# Side chains at the interface between an antibody Fv and PilT

The starting design is an antibody Fv that sits across the C-terminal helix and tail of the bacterial putative twitching motility protein PilT.

Starting Fv: VH: DVQLQESGPGLVKPSQSLSLTCSVTGYSINRYDVLNWIRQFPGNKLEWMGYILFNGDTLYNPSLKNRVSITRDTSKNQFFLKLNSVTAEDTARYYCTRADPYNEYWGQGTLVTVSA VL: DIVMTQSQKFMSTSVGDRVSITCKASQNVGGHVAWYQQKPGQSPKLLIYSGSTRNTGVPDRFTGSGSGTDFTLTINNMKSEDLADYFCQQGGAQTFTFGAGTKLELK

Target: MKAVLDTNVLVAGLRSTQGVSHQLLLLENLGQRFTPLLSVPLFLEYEAVLKRSETGVPLAHQDVEIFLDMVLRHAEAVRLYYLWRPVLPDPGDDMVLELAIGGNAAAIVTFNTRDFAEGSKRFGIPILTPREFWRILQRTPT

Predicted complex (target, then binder):
């Protein structure tokens, strides 16, 4: 099952071990139960956001780089440079949507389901919270 | 008010193909549903046959490889099972199911008998 | 191919009892076990997934436990409406595999 993880899912999963976002980032799930999709712009956003001090991720910059190398090793890289017309309120969310379309994702996983609602309607891509995606994974074979 | 209903021939001859339709009413097949075919043999044994996702990706039970295919028609709100080269051992009640993050829905099942 | 074994085909019980139905996997499936209930003339109904998570609308008298190879469905305070066939299912491999079922009967 291919999915695009919005950056806020990585933030939540690294800030707390007590939620489904953390579970999705564990190696028993990441690249095993589902395949995360990546593009160059999304990976650069992950690095920029996770290294930002106000994000509150309790990792040094070197540990963020190690984590992102692990994500990259378990992800499917999608070669798609999107420059489509803006569809969503946040241009960063357009990158997530364009990756999901270009990579034929089964879902976009995000806490910001409202921000993707118009894209979901227009392109028919499911927008799931981490909890909803976790529930689907628990009812599908690996 | 979601309902799934299986339809197709109740009798199929050996070596032919079994073709079933699952019709979904009260809800459009959406892009986050997992759509399965599951069968139940005489004696109540259950077997998962495979699924199809919104993006067209499929996964099949390896014990059925080369015989099973699952397809869909979103304009008709339907998905389909094809099972090739059937034998009497394929006699079962065939269910279609739909899983979303909140619910799992099952059809009533349709009995298919494989007999000469 | 993973075999799911439910060694008890039939279990006799009474209303109000605590009932435990067991299931054994032929290899480690982690916590990836579901439990289904099927009443006569009806389709199977999902009760438990991920070993211990109750599906929506399932009463809390149903509990799932175990991991690895040994799994248990427990019904606390058995009710007459709980008389059914119960199936375990693994999803820890690339397929779903079901047990042969356990039928609950009244004494």

Every structure and outcome here is a computed prediction, with no affinity measurement behind it. Binder residues carry H: or L: for the heavy or light chain, target residues have no prefix, and numbering is sequential along each chain.

H:Tyr32, H:Leu53, H:Phe54 and H:Asn55 cover a largely nonpolar patch around Met1, Ala106 and Pro126. CDR-H3, L:Tyr49 and L:Ser50 follow the helix from Glu132 to Arg139. Beyond it, Thr140 and Pro141 rest among H:Val34, H:Trp48, H:Tyr51, H:Leu59 and L:Phe96. Each variant is made from, and compared with, the incumbent, the best design so far.

## H:p.Arg31Ile and H:p.Leu53Phe

With H:p.Arg31Ile and H:p.Leu53Phe, predicted binding is far weaker. H:Arg31 only grazes Gly124 and Pro126, whereas H:Leu53 lies against Met1. A rigid ring may fit poorly there, but the variant cannot be placed reliably, and neither substitution is isolated.

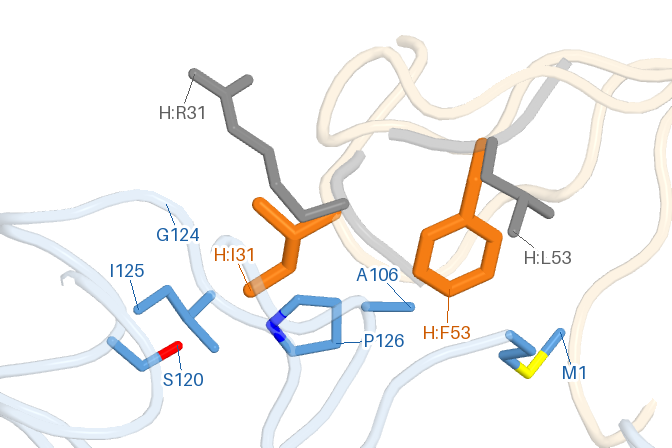
H:p.Arg31Ile and H:p.Leu53Phe near Met1, Gly124 and Pro126, with old side chains gray, new ones orange and target residues blue. Here and below, any dashes link polar atoms that lie close in one sampled model; the text goes by what most predictions agree on, which may be fewer bonds.

## L:p.Phe96Tyr

L:p.Phe96Tyr is computed to be strongly unfavorable. The original CDR-L3 ring meets Arg139, Thr140 and Pro141, and no dependable complex emerges with tyrosine. Since only a hydroxyl is added, the site probably lacks either room or a polar partner for it.

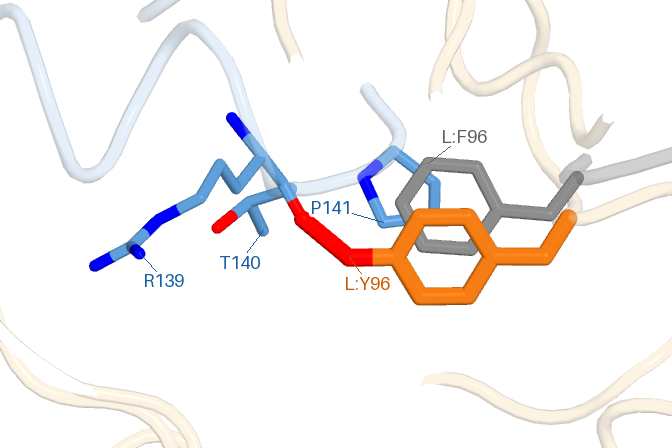
L:p.Phe96Tyr beside Arg139, Thr140 and Pro141.

## L:p.Tyr49Asn

The L:p.Tyr49Asn variant is expected to be a much weaker binder. This framework tyrosine lies along Gln138 and Arg139, offering a broad surface to their long side chains. Asparagine is plausibly too small and polar to do the same, though its placement is uncertain.

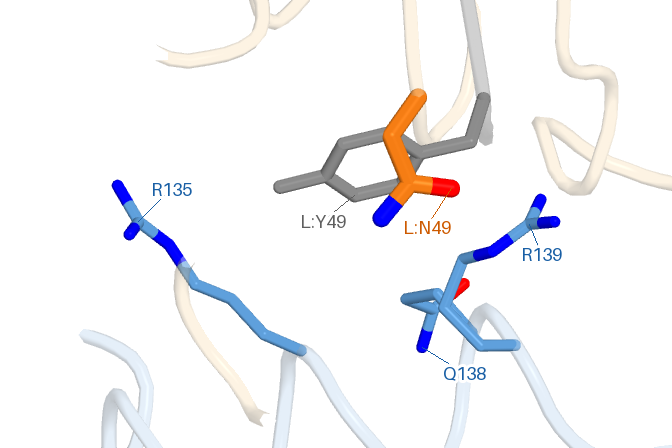
L:p.Tyr49Asn with Arg135, Gln138 and Arg139.

## H:p.Arg31Ser, H:p.Leu53Phe and L:p.His32Arg

Combining H:p.Arg31Ser, H:p.Leu53Phe and L:p.His32Arg is far inferior by the score, and leaves the binding geometry unresolved. L:His32 normally touches and hydrogen-bonds to Arg33, so arginine could bring like charges together. The leucine against Met1 is also replaced again, which offers a competing explanation.

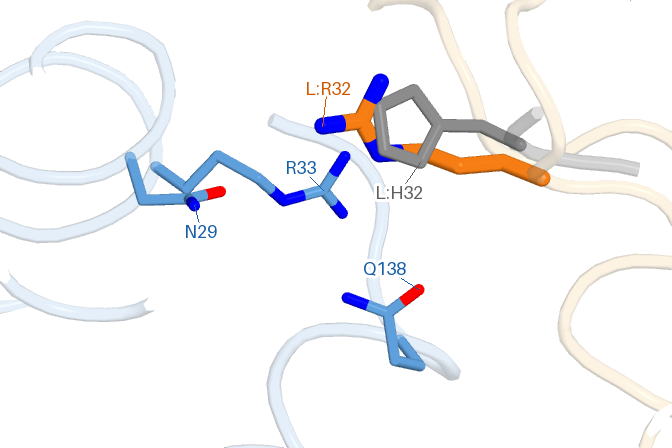
L:p.His32Arg near Asn29, Arg33 and Gln138.

## H:p.Phe54Trp and L:p.Tyr49Arg

An Fv carrying H:p.Phe54Trp and L:p.Tyr49Arg is predicted to bind much more weakly. Tryptophan may be too large where H:Phe54 covers Ala105, Ala106 and Pro126, while arginine trades the ring beside Arg139 for a positive charge. Without a trustworthy model, both remain conjecture.

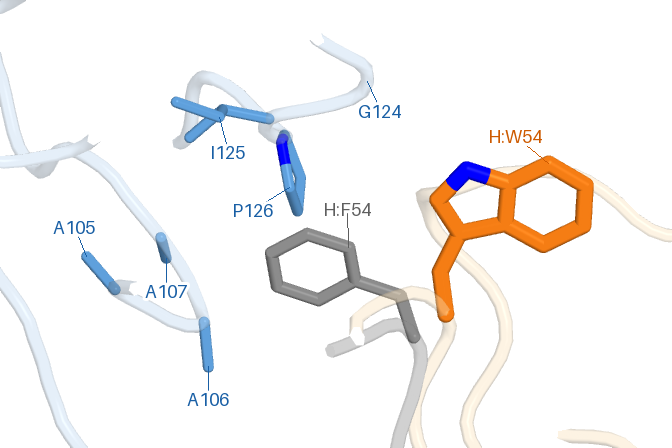
H:p.Phe54Trp by Ala105, Ala106 and Pro126.

## H:p.Val34Asp

H:p.Val34Asp makes predicted binding far weaker. The valine provides nonpolar contact with Thr140, and the aspartate variant finds no convincing fit. A carboxylate here would probably have to shed water with little compensation.

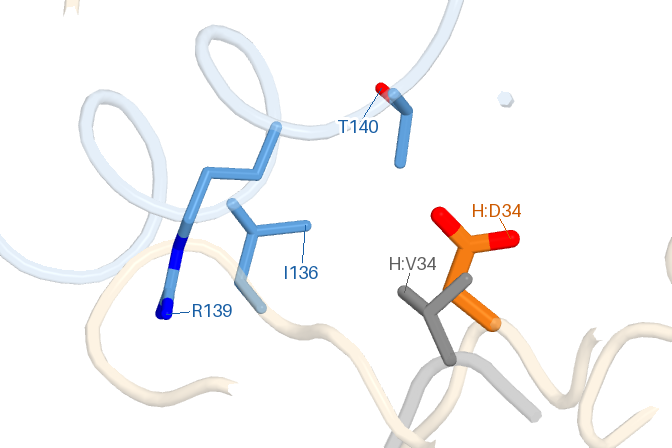
H:p.Val34Asp laid onto the earlier design's pose, near Ile136, Arg139 and Thr140.

## H:p.Phe54Met and H:p.Pro101Met

The pair H:p.Phe54Met and H:p.Pro101Met is computed to be highly unfavorable. Flexible chains replace both the ring over Pro126 and the proline against Glu132 and Ile136. Lost shape complementarity or a looser CDR-H3 could be responsible, but the new contacts cannot be established.

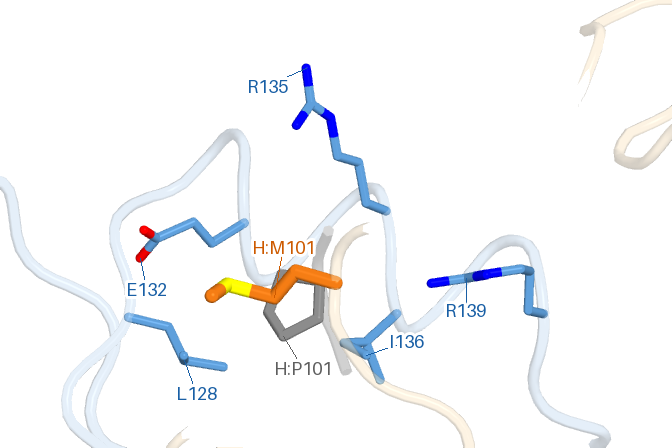
H:p.Pro101Met among Leu128, Glu132, Arg135 and Ile136.

## H:p.Tyr32Phe

With H:p.Tyr32Phe, the Fv is predicted to bind more tightly and becomes the incumbent. The CDR-H1 ring keeps Pro126 and Leu128 and now also reaches Met1, Ala106, Ala107 and Ile136. Removing the hydroxyl apparently lets it settle into this hydrophobic patch.

Across the interface, the backbones of L:Gly91 and L:Gly92 lose their hydrogen bonds to Thr142, and L:Gly91 bonds to Arg33 instead.

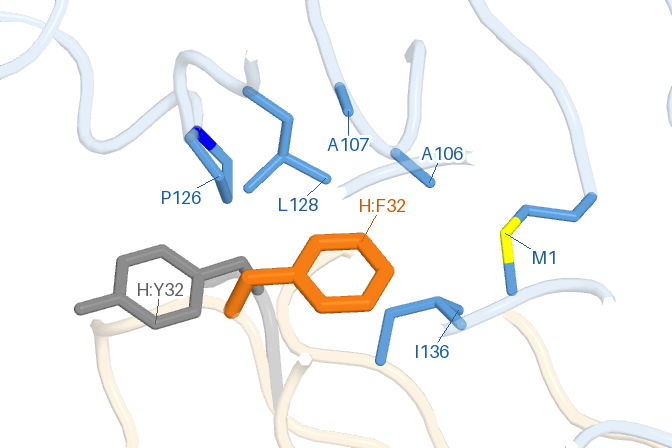
H:p.Tyr32Phe with Met1, Ala106, Ala107, Pro126, Leu128 and Ile136.

## L:p.Asn55Phe

L:p.Asn55Phe is superior by the score and is carried forward. The CDR-L2 asparagine has no consistent partner, whereas phenylalanine rests against Arg139, a pairing that suits an aromatic face. Elsewhere, H:Asp57 gains a salt bridge to Lys2 and L:Tyr49 picks up Gln138, while H:Pro101 loses Ile136, so the benefit may not be wholly local.

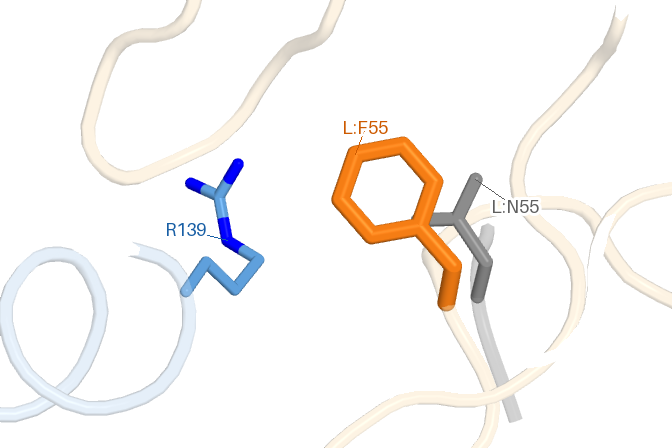
L:p.Asn55Phe next to Arg139.

## H:p.Leu53Asp

Predicted binding is far weaker after H:p.Leu53Asp, and the complex is no longer well defined. Leucine gives Met1 an aliphatic partner, which a short, charged side chain is unlikely to replace. Together with the phenylalanine variants, this suggests that both polarity and shape matter here.

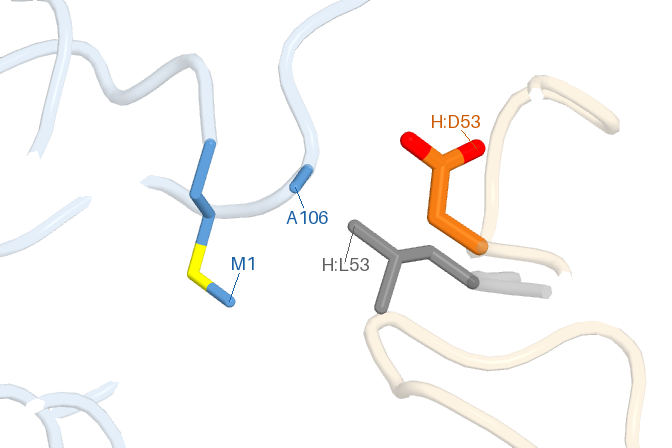
H:p.Leu53Asp superposed on the earlier design's pose, beside Met1 and Ala106.

## H:p.Arg31Ser and H:p.Tyr102Asp

H:p.Arg31Ser with H:p.Tyr102Asp leaves predicted binding essentially unchanged, so the incumbent stays. H:Ser31 skims Pro126 just as arginine does. H:Asp102 gives up the tyrosine's packing and hydrogen bond with Glu132 and forms a salt bridge with Arg135. That gain may be cancelled by the like charge of nearby Glu132 and the loss of the bridge between H:Asp57 and Lys2.

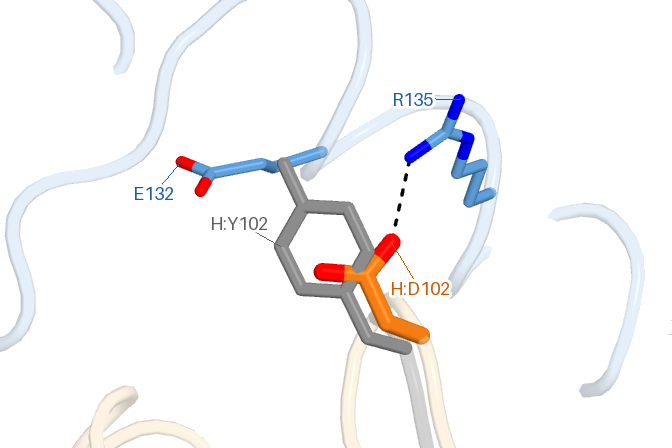
H:p.Tyr102Asp with Glu132 and Arg135.

## H:p.Phe54Leu, H:p.Asn55Asp and H:p.Asp100Ala

The variant with H:p.Phe54Leu, H:p.Asn55Asp and H:p.Asp100Ala is expected to be a far weaker binder. In the incumbent, H:Phe54 covers Gly124 and Pro126, H:Asn55 hydrogen-bonds with Asn104, and the H:Asp100 backbone bonds to Arg139. Losing the ring, the amide donor or the loop's shape could each matter, and there is no reliable structure to distinguish them.

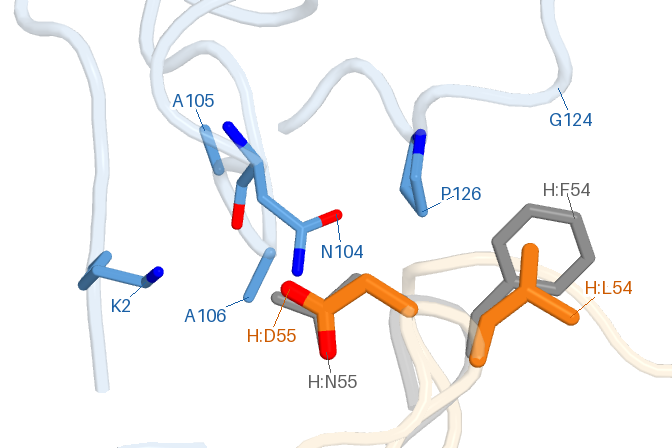
H:p.Asn55Asp and H:p.Phe54Leu laid onto the earlier design's pose, near Asn104, Ala106, Gly124 and Pro126.

## H:p.Arg31Ser, H:p.Leu59Lys and L:p.Ala93Gly

Together, H:p.Arg31Ser, H:p.Leu59Lys and L:p.Ala93Gly are computed to be favorable, and all join the incumbent. H:Lys59 preserves the leucine's contact with Pro141 and extends to Thr142, hydrogen-bonding to its backbone. L:Gly93 also bonds to Thr142 through its own main chain, where alanine merely brushes the tail.

H:Ser31 remains peripheral, so a better hold on the tail is the likely explanation, although no substitution is isolated. H:Val34 also regains Thr140 as H:Tyr51 loses it, and H:Pro101 recovers Ile136.

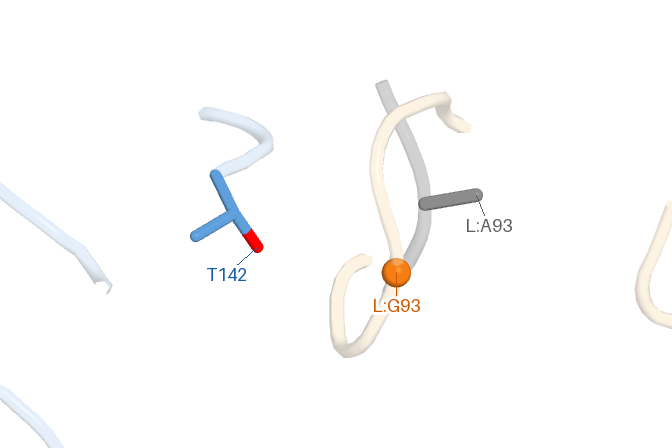
L:p.Ala93Gly beside Thr142.

## L:p.Thr95Ser and L:p.Phe96Leu

Predicted binding is stronger with L:p.Thr95Ser and L:p.Phe96Leu, and both are kept. Serine, like threonine, hardly reaches Pro141. L:Leu96 retains Thr140 and Pro141 but lets go of Arg139. Meanwhile H:Tyr51 returns to Thr140, L:Ser50 closes against Gln138, and L:Gly93 loses part of its hydrogen bonding to Thr142.

A smaller nonpolar residue may let its neighbors settle, consistent with tyrosine's poor showing here, but the serine could contribute too.

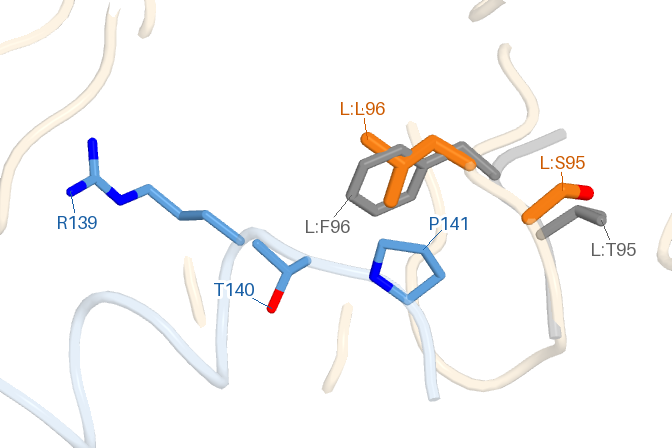
L:p.Phe96Leu and L:p.Thr95Ser with Arg139, Thr140 and Pro141.

## L:p.Gly91Ser

L:p.Gly91Ser is computed to be roughly neutral and is not adopted. The backbone hydrogen bond to Arg33 persists, and the new hydroxyl bonds to the Gln138 backbone. That bond may only repay the cost of taking both groups out of water.

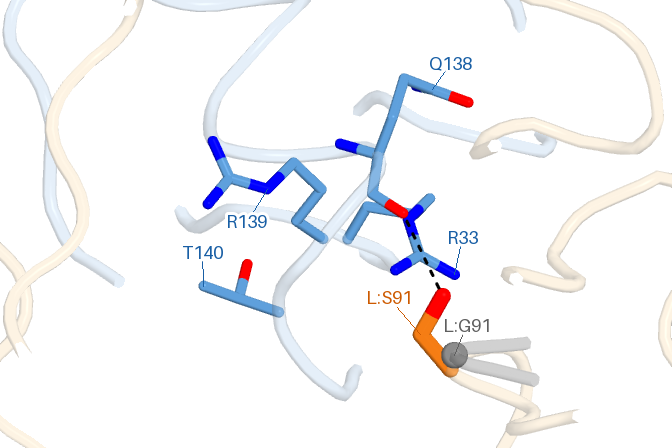
L:p.Gly91Ser near Arg33 and Gln138.

## L:p.His32Tyr

By the score, L:p.His32Tyr is about level with the incumbent, which stays. Tyrosine keeps contact with Arg33, leans on Gln138 rather than hydrogen-bonding to it, and bonds to Asn29. L:Tyr49 and L:Ser50 lose their packing against Gln138, so the larger ring seems to redistribute contact without net gain.

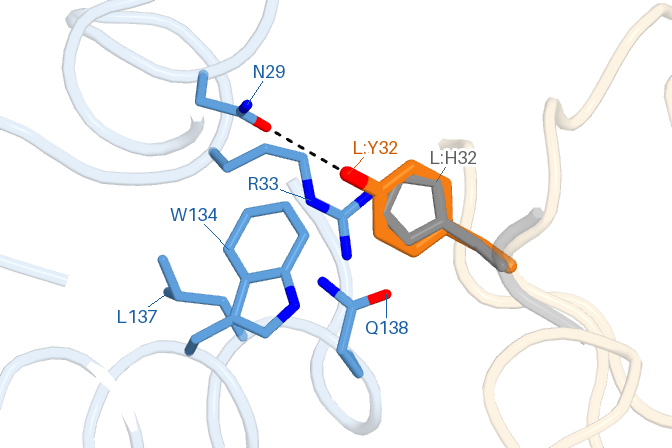
L:p.His32Tyr among Asn29, Arg33 and Gln138.

## H:p.Pro101Phe, H:p.Tyr102Asn and H:p.Asn103Asp

With H:p.Pro101Phe, H:p.Tyr102Asn and H:p.Asn103Asp, the Fv is predicted to bind far more weakly. H:Phe101 keeps Glu132 and Ile136 and adds Leu128, but lacks the proline's backbone hydrogen bond to Arg135. H:Asn102 abandons Glu132 and only grazes Arg135 and Arg139, and H:Phe32 loses Ala107. The backbone bond that H:Asp103 gains to Arg139 apparently cannot make up for this rearrangement.

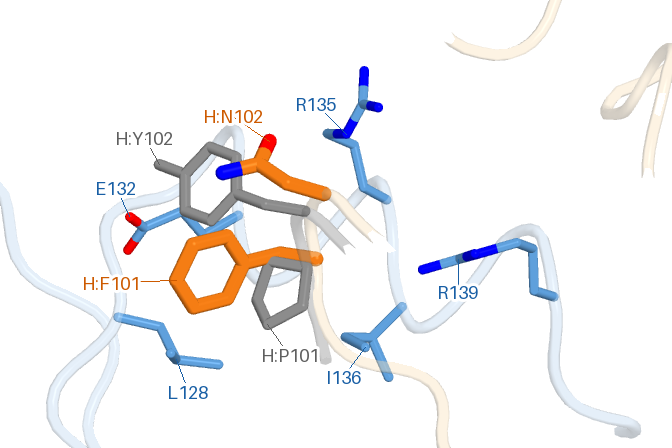
H:p.Pro101Phe and H:p.Tyr102Asn with Leu128, Glu132, Arg135, Ile136 and Arg139.

## The resulting design and what the predictions favor

The best design carries H:p.Arg31Ser, H:p.Tyr32Phe, H:p.Leu59Lys, L:p.Asn55Phe, L:p.Ala93Gly, L:p.Thr95Ser and L:p.Phe96Leu. It is predicted to bind far more tightly than the start, through a confidently modelled interface.

Final Fv: VH: DVQLQESGPGLVKPSQSLSLTCSVTGYSINSFDVLNWIRQFPGNKLEWMGYILFNGDTKYNPSLKNRVSITRDTSKNQFFLKLNSVTAEDTARYYCTRADPYNEYWGQGTLVTVSA VL: DIVMTQSQKFMSTSVGDRVSITCKASQNVGGHVAWYQQKPGQSPKLLIYSGSTRFTGVPDRFTGSGSGTDFTLTINNMKSEDLADYFCQQGGGQSLTFGAGTKLELK

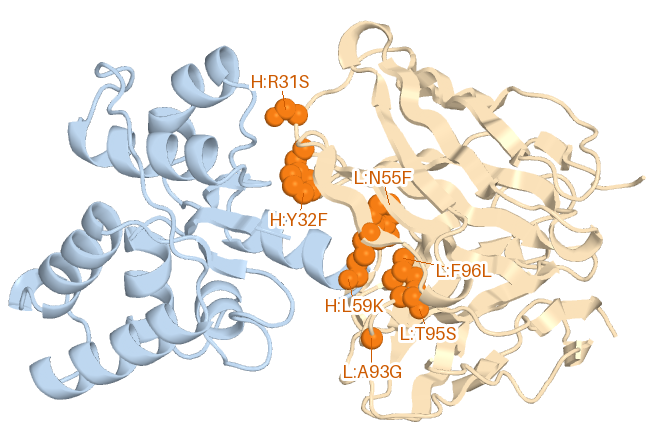
The whole final complex, with the target pale blue, the binder pale orange and side chains that differ from the start as orange spheres.

Over the patch around Met1, Ala106 and Pro126, the predictions favor closely fitted hydrophobic residues: H:Phe32, H:Leu53 and H:Phe54, with the H:Asn55 amide bonding to Asn104 at the edge. The case for the last two rests on contacts and combined substitutions.

Along the helix, they favor keeping H:Pro101 and placing aromatic rings, L:Tyr49 and L:Phe55, near Arg139, although the L:Phe55 contact is not evident in the final model. Around the tail, they favor modest nonpolar residues, H:Val34 and L:Leu96, beside the H:Trp48 and H:Tyr51 rings, with H:Lys59 and the glycine-rich CDR-L3 backbone hydrogen-bonding to Thr142.

They argue against carboxylates in place of H:Val34 or H:Leu53, tyrosine in place of H:Phe32 or L:Leu96, removal of the L:Tyr49 ring, and rewriting several CDR-H3 residues at once. New polar contacts from L:Ser91, L:Tyr32 or H:Asp102 come with no clear predicted gain, so each added bond has to be weighed against what it displaces.